Interviewer: The target is the plasmid stabilization system protein from Pedobacter: MEYDAVFSSHVKDELQESYDWYEGKQLGLGERFLTIIERAVSTICRHPAAFSIKLNKFREYPVPKFLYVIIYEIVPDKGGVYILHVFNTYLNPKKK

The starting nanobody, numbered sequentially along its chain, is: EVQLVESGGGLVQAGGSLRLSCVASGIRNSKFRMAWYRQPPGNERDWVATIILTVTRYADSVKGRFTVSRDNAKNTLYLQMNSLEPEDTATYYCWDLDRDIWGQGTLVTVSS

This is the structural model for those sequences.
Amino acid sequence: MEYDAVFSSHVKDELQESYDWYEGKQLGLGERFLTIIERAVSTICRHPAAFSIKLNKFREYPVPKFLYVIIYEIVPDKGGVYILHVFNTYLNPKKK
Amino acid sequence: EVQLVESGGGLVQAGGSLRLSCVASGIRNSKFRMAWYRQPPGNERDWVATIILTVTRYADSVKGRFTVSRDNAKNTLYLQMNSLEPEDTATYYCWDLDRDIWGQGTLVTVSS
Repeated sequence: MEYDAVFSSHVKDELQESYDWYEGKQLGLGERFLTIIERAVSTICRHPAAFSIKLNKFREYPVPKFLYVIIYEIVPDKGGVYILHVFNTYLNPKKK
Repeated sequence: EVQLVESGGGLVQAGGSLRLSCVASGIRNSKFRMAWYRQPPGNERDWVATIILTVTRYADSVKGRFTVSRDNAKNTLYLQMNSLEPEDTATYYCWDLDRDIWGQGTLVTVSS
């Protein structure tokens, strides 16, 4: 069974800011960005344990083609995945 | 079997508010790309708003008055409509962009 995703308030802000930034660069680029993130979240929901724990119980998903990483946590009792952050790796290099 | 069911439509006076709901059945929280459309009497369906993940976009005619939100735990998409005008009179539909599935619609009538 596929897990359900829940998004933190941080992700809501981060996605809106990134969408606006990409769409300001080129019409339609924000939508392409969101499509890639949606597919990454869907992959995480199908295979939540596929990536190792990096810090405490948090896992990192490197987003293909964009310099972003998705930080998430598995909540197995609820069959859920908690999406904590969607970081641009240029802006947050500390997490190498 | 996947179905979308809209509700919350009705008759409202100009300047009033309504909150529409779109409940998805047969789908869990994996549906992140949804939209609201409306069809005024005798016209084609017009785009109202889209939500992809947590990001929302609005038609110029409704910006600042309408708000889309989502409750993934309830498999429900909401459209909060404020400062309604007679031109907002239409049947409102939700749409699952990934599955190309439409609801049956809920009628909103805004009177002077």

All structures and outcomes here are computed predictions, untested by experiment.

What do Asn29→Gly and Asp98→Arg do for the binder?

Designer: Together they are predicted to be strongly advantageous, and this design becomes the parent. Asp98 in CDR3 sits near the target's Glu38, so replacing it plausibly relieves repulsion. Binder Arg33 gains a salt bridge to that glutamate and a hydrogen bond to target Thr35. In CDR1, Gly29 only grazes target Asp4, where asparagine rests.

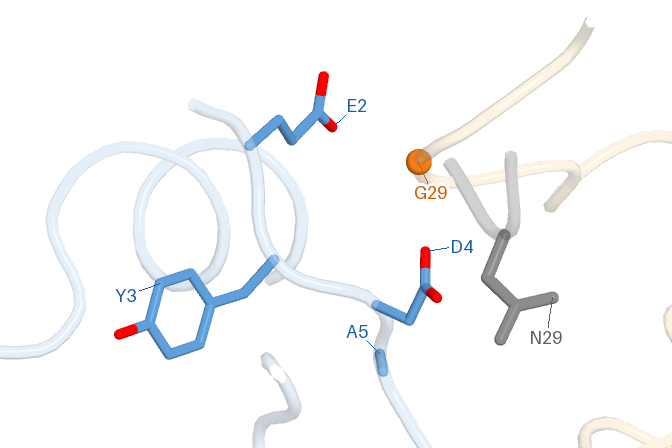
Asn29→Gly near target Glu2 and Asp4, with the old side chain gray, the new orange and target residues blue. The close-ups each come from a single predicted structure, whose polar contacts are dashed; the description keeps to bonds found in a majority of the models.

Interviewer: What about Phe32→Leu with Ile52→Val?

Designer: The pair is predicted to be advantageous and is carried forward. Leu32 keeps phenylalanine's contacts with target Phe7, Glu38 and Val41 but leaves Ala5 and Ser42, while Val52 in CDR2 still meets target Leu34. Binder Ser30 gains hydrogen bonds to target Asp4 and Ala5, perhaps because reduced bulk lets CDR1 settle.

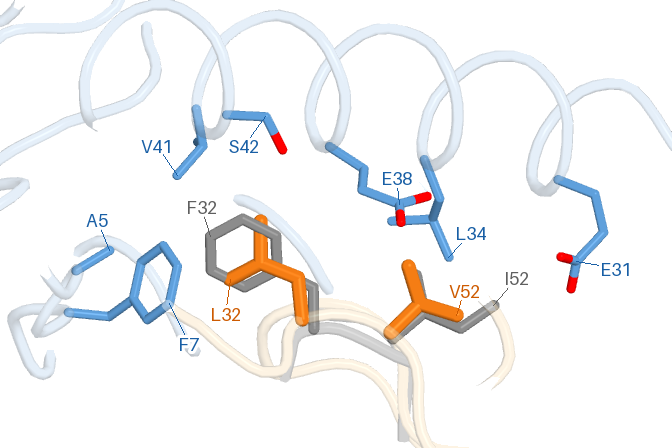
Phe32→Leu and Ile52→Val beside target Phe7, Leu34, Glu38 and Val41.

Interviewer: And Gly29→Asn with Arg57→Lys?

Designer: They are predicted to be damaging, so the parent stays. Lys57 keeps the salt bridge to target Glu31 but loses arginine's packing against Glu31 and Tyr19. Asn29 finds no lasting partner, and Ser30 loses its bond to target Asp4, which pairs with binder Arg28 instead.

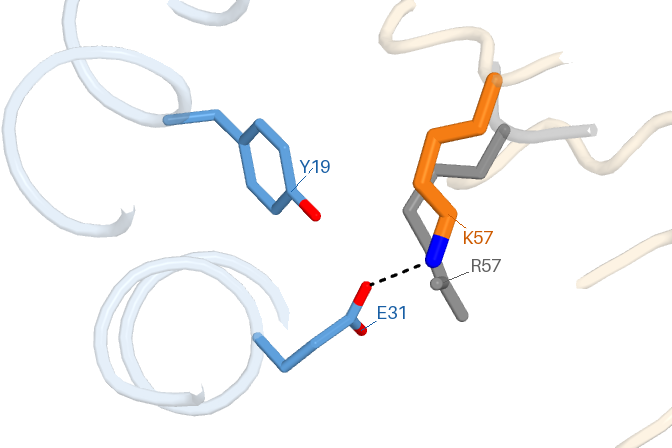
Arg57→Lys beside target Tyr19 and Glu31.

Interviewer: How do Leu53→Ile and Thr56→Phe fare?

Designer: They are predicted to be tolerated, with no real change, and are not kept. Ile53 retains leucine's contacts with target Phe7, Leu15, Ile37 and Glu38, though not Val41. Thr56 only brushes target Gln16, and the larger Phe56 makes no stable contact.

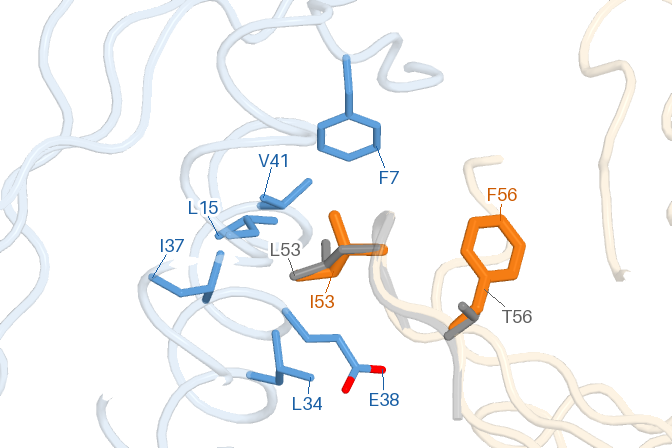
Leu53→Ile and Thr56→Phe with target Phe7, Leu15, Ile37 and Val41.

Interviewer: What of Ser30→Thr with Arg57→His?

Designer: This design is predicted to be damaging. Thr30 trades serine's hydrogen bonds for one to target Glu2 and packing against Asp4, Ala5 and Cys45. His57 still touches target Tyr19 but, being shorter and mostly neutral, lacks the Glu31 salt bridge. Either change could be responsible.

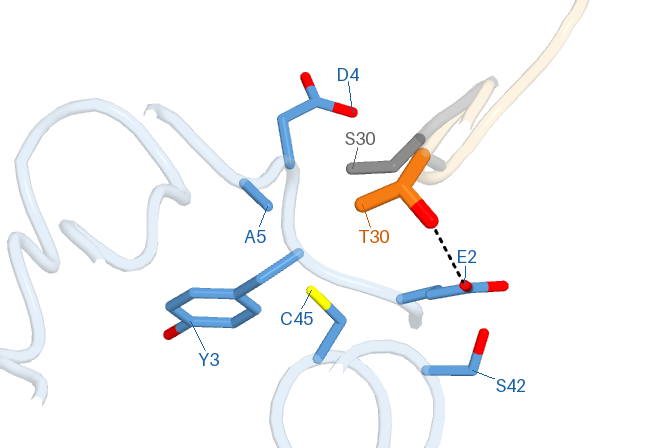
Ser30→Thr among target Glu2, Asp4, Ala5 and Cys45.

Interviewer: And Arg28→Thr with Leu32→Gly?

Designer: That is predicted to be severely damaging. Position 28 hardly reaches the target either way, but Gly32 gives up leucine's hold on target Phe7 and Val41, probably leaving a hydrophobic gap. Binder Ser30, Arg33 and Leu53 also lose contacts.

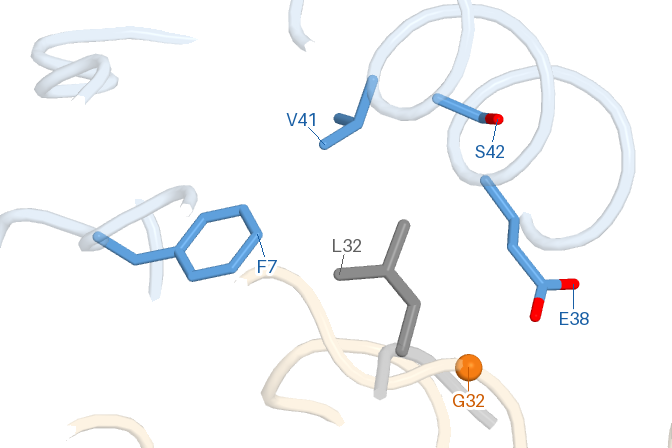
Leu32→Gly facing target Phe7, Glu38 and Val41.

Interviewer: What happens with Arg33→Pro and Val55→Ile?

Designer: The combination is predicted to be highly damaging. Pro33 cannot form arginine's salt bridge to target Glu38 or its hydrogen bond to Thr35. It may also distort CDR1, where Ser30 and Leu32 lose contacts. Ile55 lacks valine's contact with target Tyr19.

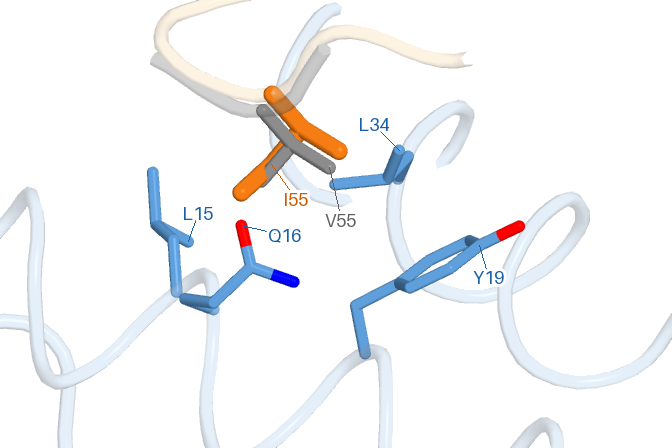
Val55→Ile among target Leu15, Gln16, Tyr19 and Leu34.

Interviewer: And Ser30→Pro with Val55→Ile?

Designer: These are predicted to be advantageous, giving a new parent. Pro30 exchanges serine's hydrogen bonds for packing against target Glu2 and Cys45, and may stiffen the loop. Ile55 keeps valine's contacts with target Leu15, Gln16, Tyr19 and Leu34. Its presence here suggests that Pro33 is the previous design's problem.

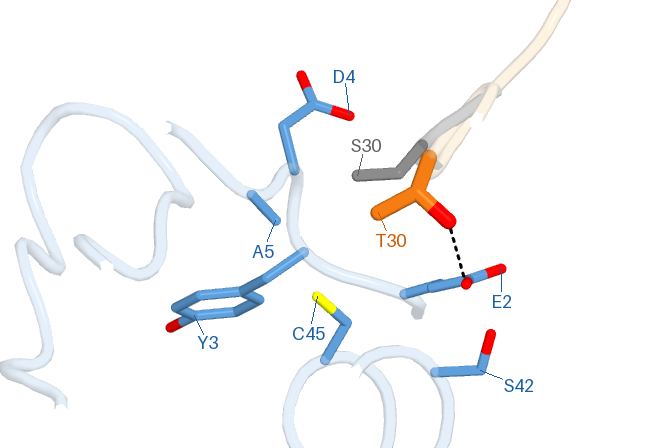
Ser30→Thr beside target Glu2, Asp4, Ala5 and Cys45.

Interviewer: That skips a design. Before Pro30 and Ile55 enter, how do Ser30→Thr and Thr54→Ser compare with the earlier parent, which has Ser30 and Val55?

Designer: They are predicted to be damaging. Thr30 again swaps the hydrogen bonds to target Asp4 and Ala5 for one to Glu2. Ser54, lacking threonine's methyl group, keeps target Lys12 but loses Phe7. Binder Arg57 and Arg98 also lose contacts.

Interviewer: And Arg28→Pro with Arg98→His, on that same earlier parent?

Designer: They too are predicted to be damaging. Position 28 remains marginal, whereas His98 loses arginine's salt bridge to target Glu2 and hydrogen bond to Ser42. Those may outweigh arginine's unfavorable closeness to target Arg46.

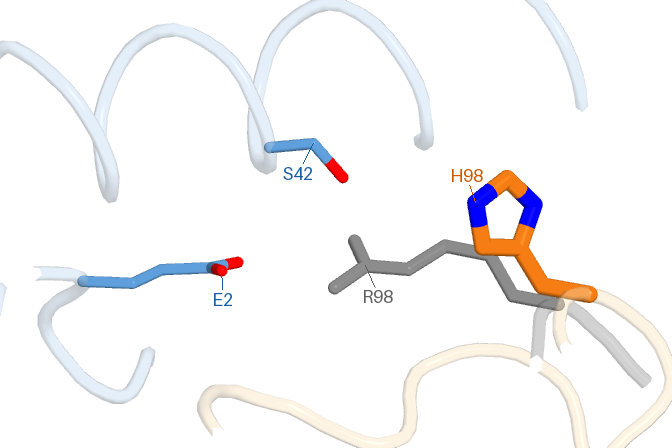
Arg98→His near target Glu2 and Ser42.

Interviewer: Where does that leave Ser30→Pro and Val55→Ile?

Designer: They follow those two discarded designs and, being predicted to be advantageous, are both carried forward, even though binder Arg57 loses its packing against target Tyr19.

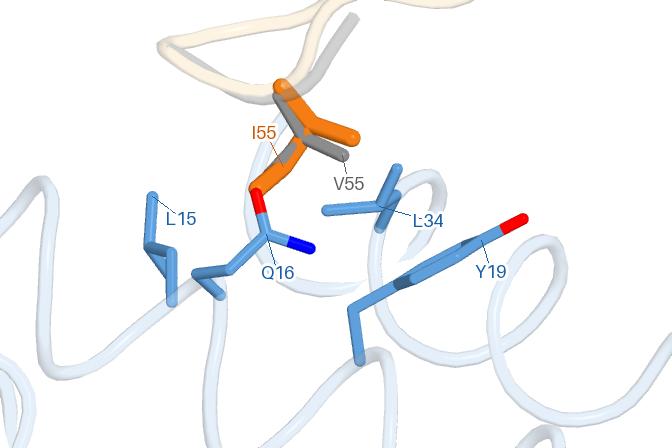
Val55→Ile beside target Leu15, Gln16, Tyr19 and Leu34.

Interviewer: What do Leu32→Asn and Arg33→Tyr do to this parent?

Designer: They are predicted to be severely damaging. Polar Asn32 keeps only target Phe7, losing Glu38 and Val41. Tyr33 still lies against target Glu38 but has no charge to pair with it.

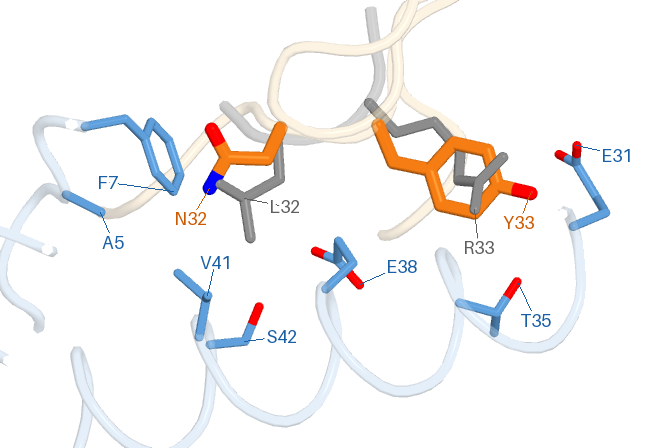
Leu32→Asn and Arg33→Tyr with target Phe7, Glu38 and Val41.

Interviewer: How about Pro30→Ile with Arg33→Asn?

Designer: This design is predicted to be strongly damaging. It cannot be placed reliably on the target, so no new contacts explain the result, though asparagine cannot reproduce the salt bridge to target Glu38.

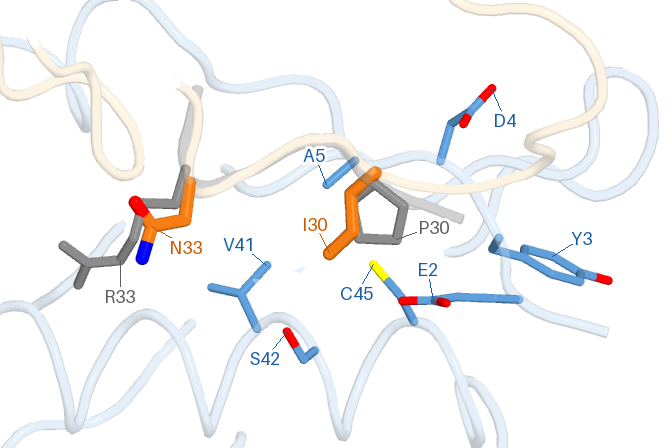
Pro30→Ile and Arg33→Asn with target Glu2, Val41 and Cys45.

Interviewer: And Ile55→Leu with Arg98→Tyr?

Designer: The pair is predicted to be highly damaging. Leu55 meets the same target residues as isoleucine, while Tyr98 loses the salt bridge to target Glu2 and just skims Arg46. The lost charge is the visible difference, but a poorer fit at 55 remains possible.

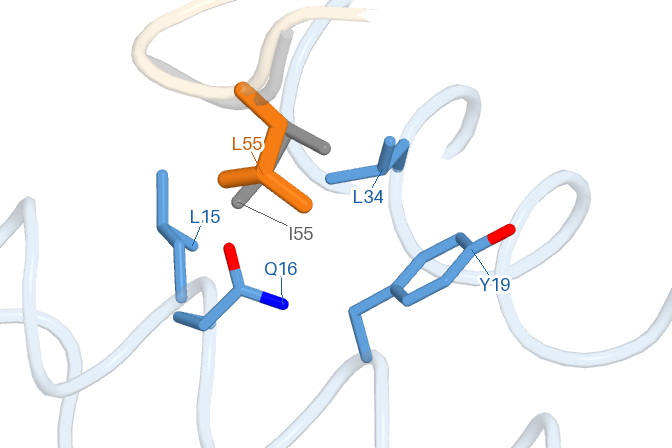
Ile55→Leu among target Leu15, Gln16, Tyr19 and Leu34.

Interviewer: What about Arg33→Ile with Arg98→Leu?

Designer: They are predicted to be severely damaging. No trustworthy arrangement of the complex emerges, plausibly because neither hydrophobic side chain can replace the salt bridges to target Glu38 and Glu2.

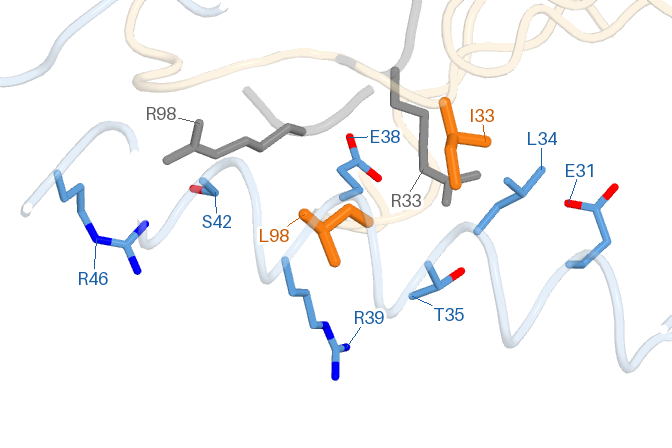
Arg33→Ile and Arg98→Leu with target Thr35, Glu38, Ser42 and Arg46.

Interviewer: And Arg33→His with Leu53→Val?

Designer: These substitutions are predicted to be strongly damaging. His33 scarcely reaches target Glu38, losing the salt bridge, and the shorter Val53 no longer contacts target Ile37 or Val41.

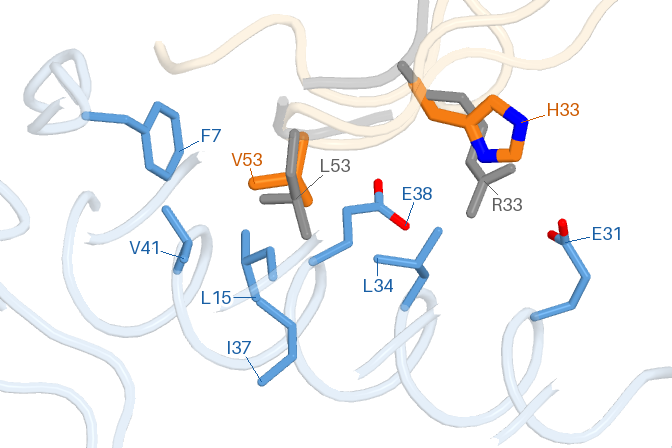
Leu53→Val and Arg33→His near target Phe7, Ile37, Glu38 and Val41.

Interviewer: How do Gly29→Tyr and Leu53→His fare?

Designer: Together they are predicted to be highly damaging. The binder's placement is uncertain, so explanations are tentative. Polar histidine may suit leucine's hydrophobic surroundings poorly, and tyrosine may crowd the loop where glycine only skirts the target.

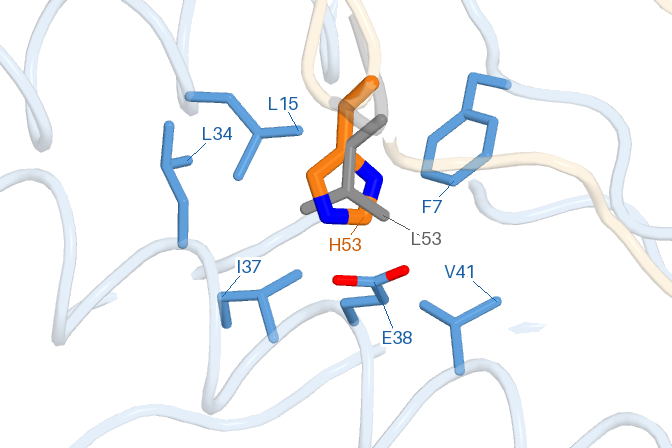
Leu53→His among target Phe7, Leu15, Ile37 and Val41.

Interviewer: What of Pro30→Asn with Arg33→His?

Designer: That design is predicted to be severely damaging. Asn30 replaces proline's packing with hydrogen bonds to target Glu2 and the Tyr3 backbone, while His33 again loses the salt bridge to target Glu38. The new bonds apparently do not compensate.

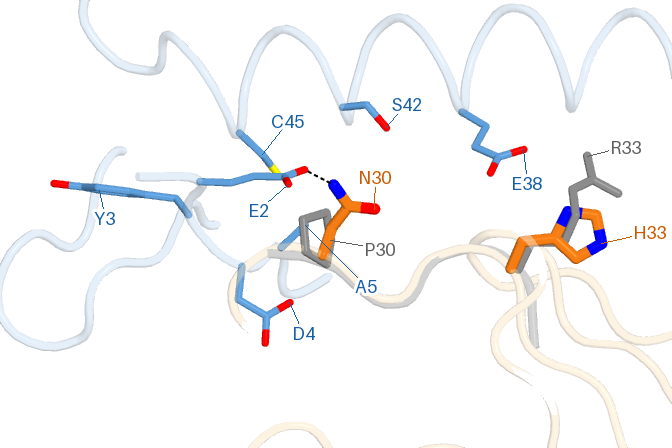
Pro30→Asn and Arg33→His with target Glu2, Tyr3, Glu38 and Cys45.

Interviewer: And Arg28→Asp with Arg33→Asn?

Designer: They are predicted to be strongly damaging. Unlike arginine, Asp28 nestles against target Met1 and Glu2 and bonds to the Glu2 backbone, but it brings like charges together. Asn33 loses steady contact with the target, including Glu38.

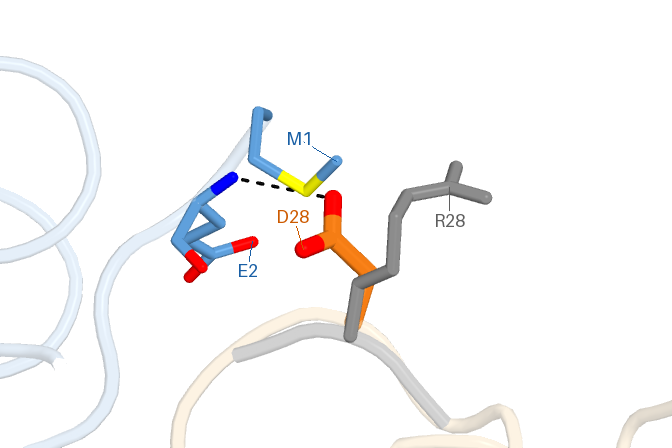
Arg28→Asp beside target Met1 and Glu2.

Interviewer: Which design is best overall?

Designer: The one carrying Asn29→Gly, Ser30→Pro, Phe32→Leu, Ile52→Val, Val55→Ile and Asp98→Arg. The set is predicted to be strongly advantageous over the start, with a confidently modelled interface. Its sequence is: EVQLVESGGGLVQAGGSLRLSCVASGIRGPKLRMAWYRQPPGNERDWVATIVLTITRYADSVKGRFTVSRDNAKNTLYLQMNSLEPEDTATYYCWDLRRDIWGQGTLVTVSS

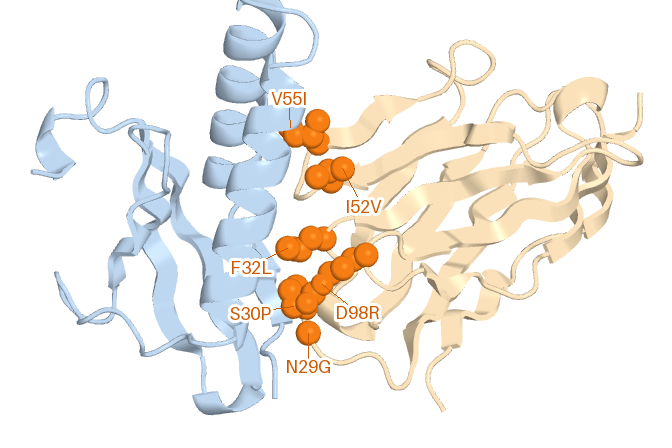
The final complex, with the target pale blue, the binder pale orange and side chains that differ from the start as orange spheres.

Interviewer: What does this target want from a binder?

Designer: The predictions favor an aliphatic core flanked by arginines. Binder Leu32 and Leu53 cover the patch around target Phe7 and Val41, with isoleucine tolerated at 53. Val52, Thr54 and Ile55 extend the contact toward target Lys12, Leu15, Tyr19 and Leu34, and Pro30 meets target Glu2 and Cys45. Binder Arg33, Arg57 and Arg98 pair with target Glu38, Glu31 and Glu2, respectively.

The predictions disfavor glycine or a polar residue at 32, valine or histidine at 53, an acid near target Glu38, and losing any of those arginines. Every design replacing Arg33 fares far worse. Because the substitutions come in pairs, these individual preferences remain inferences.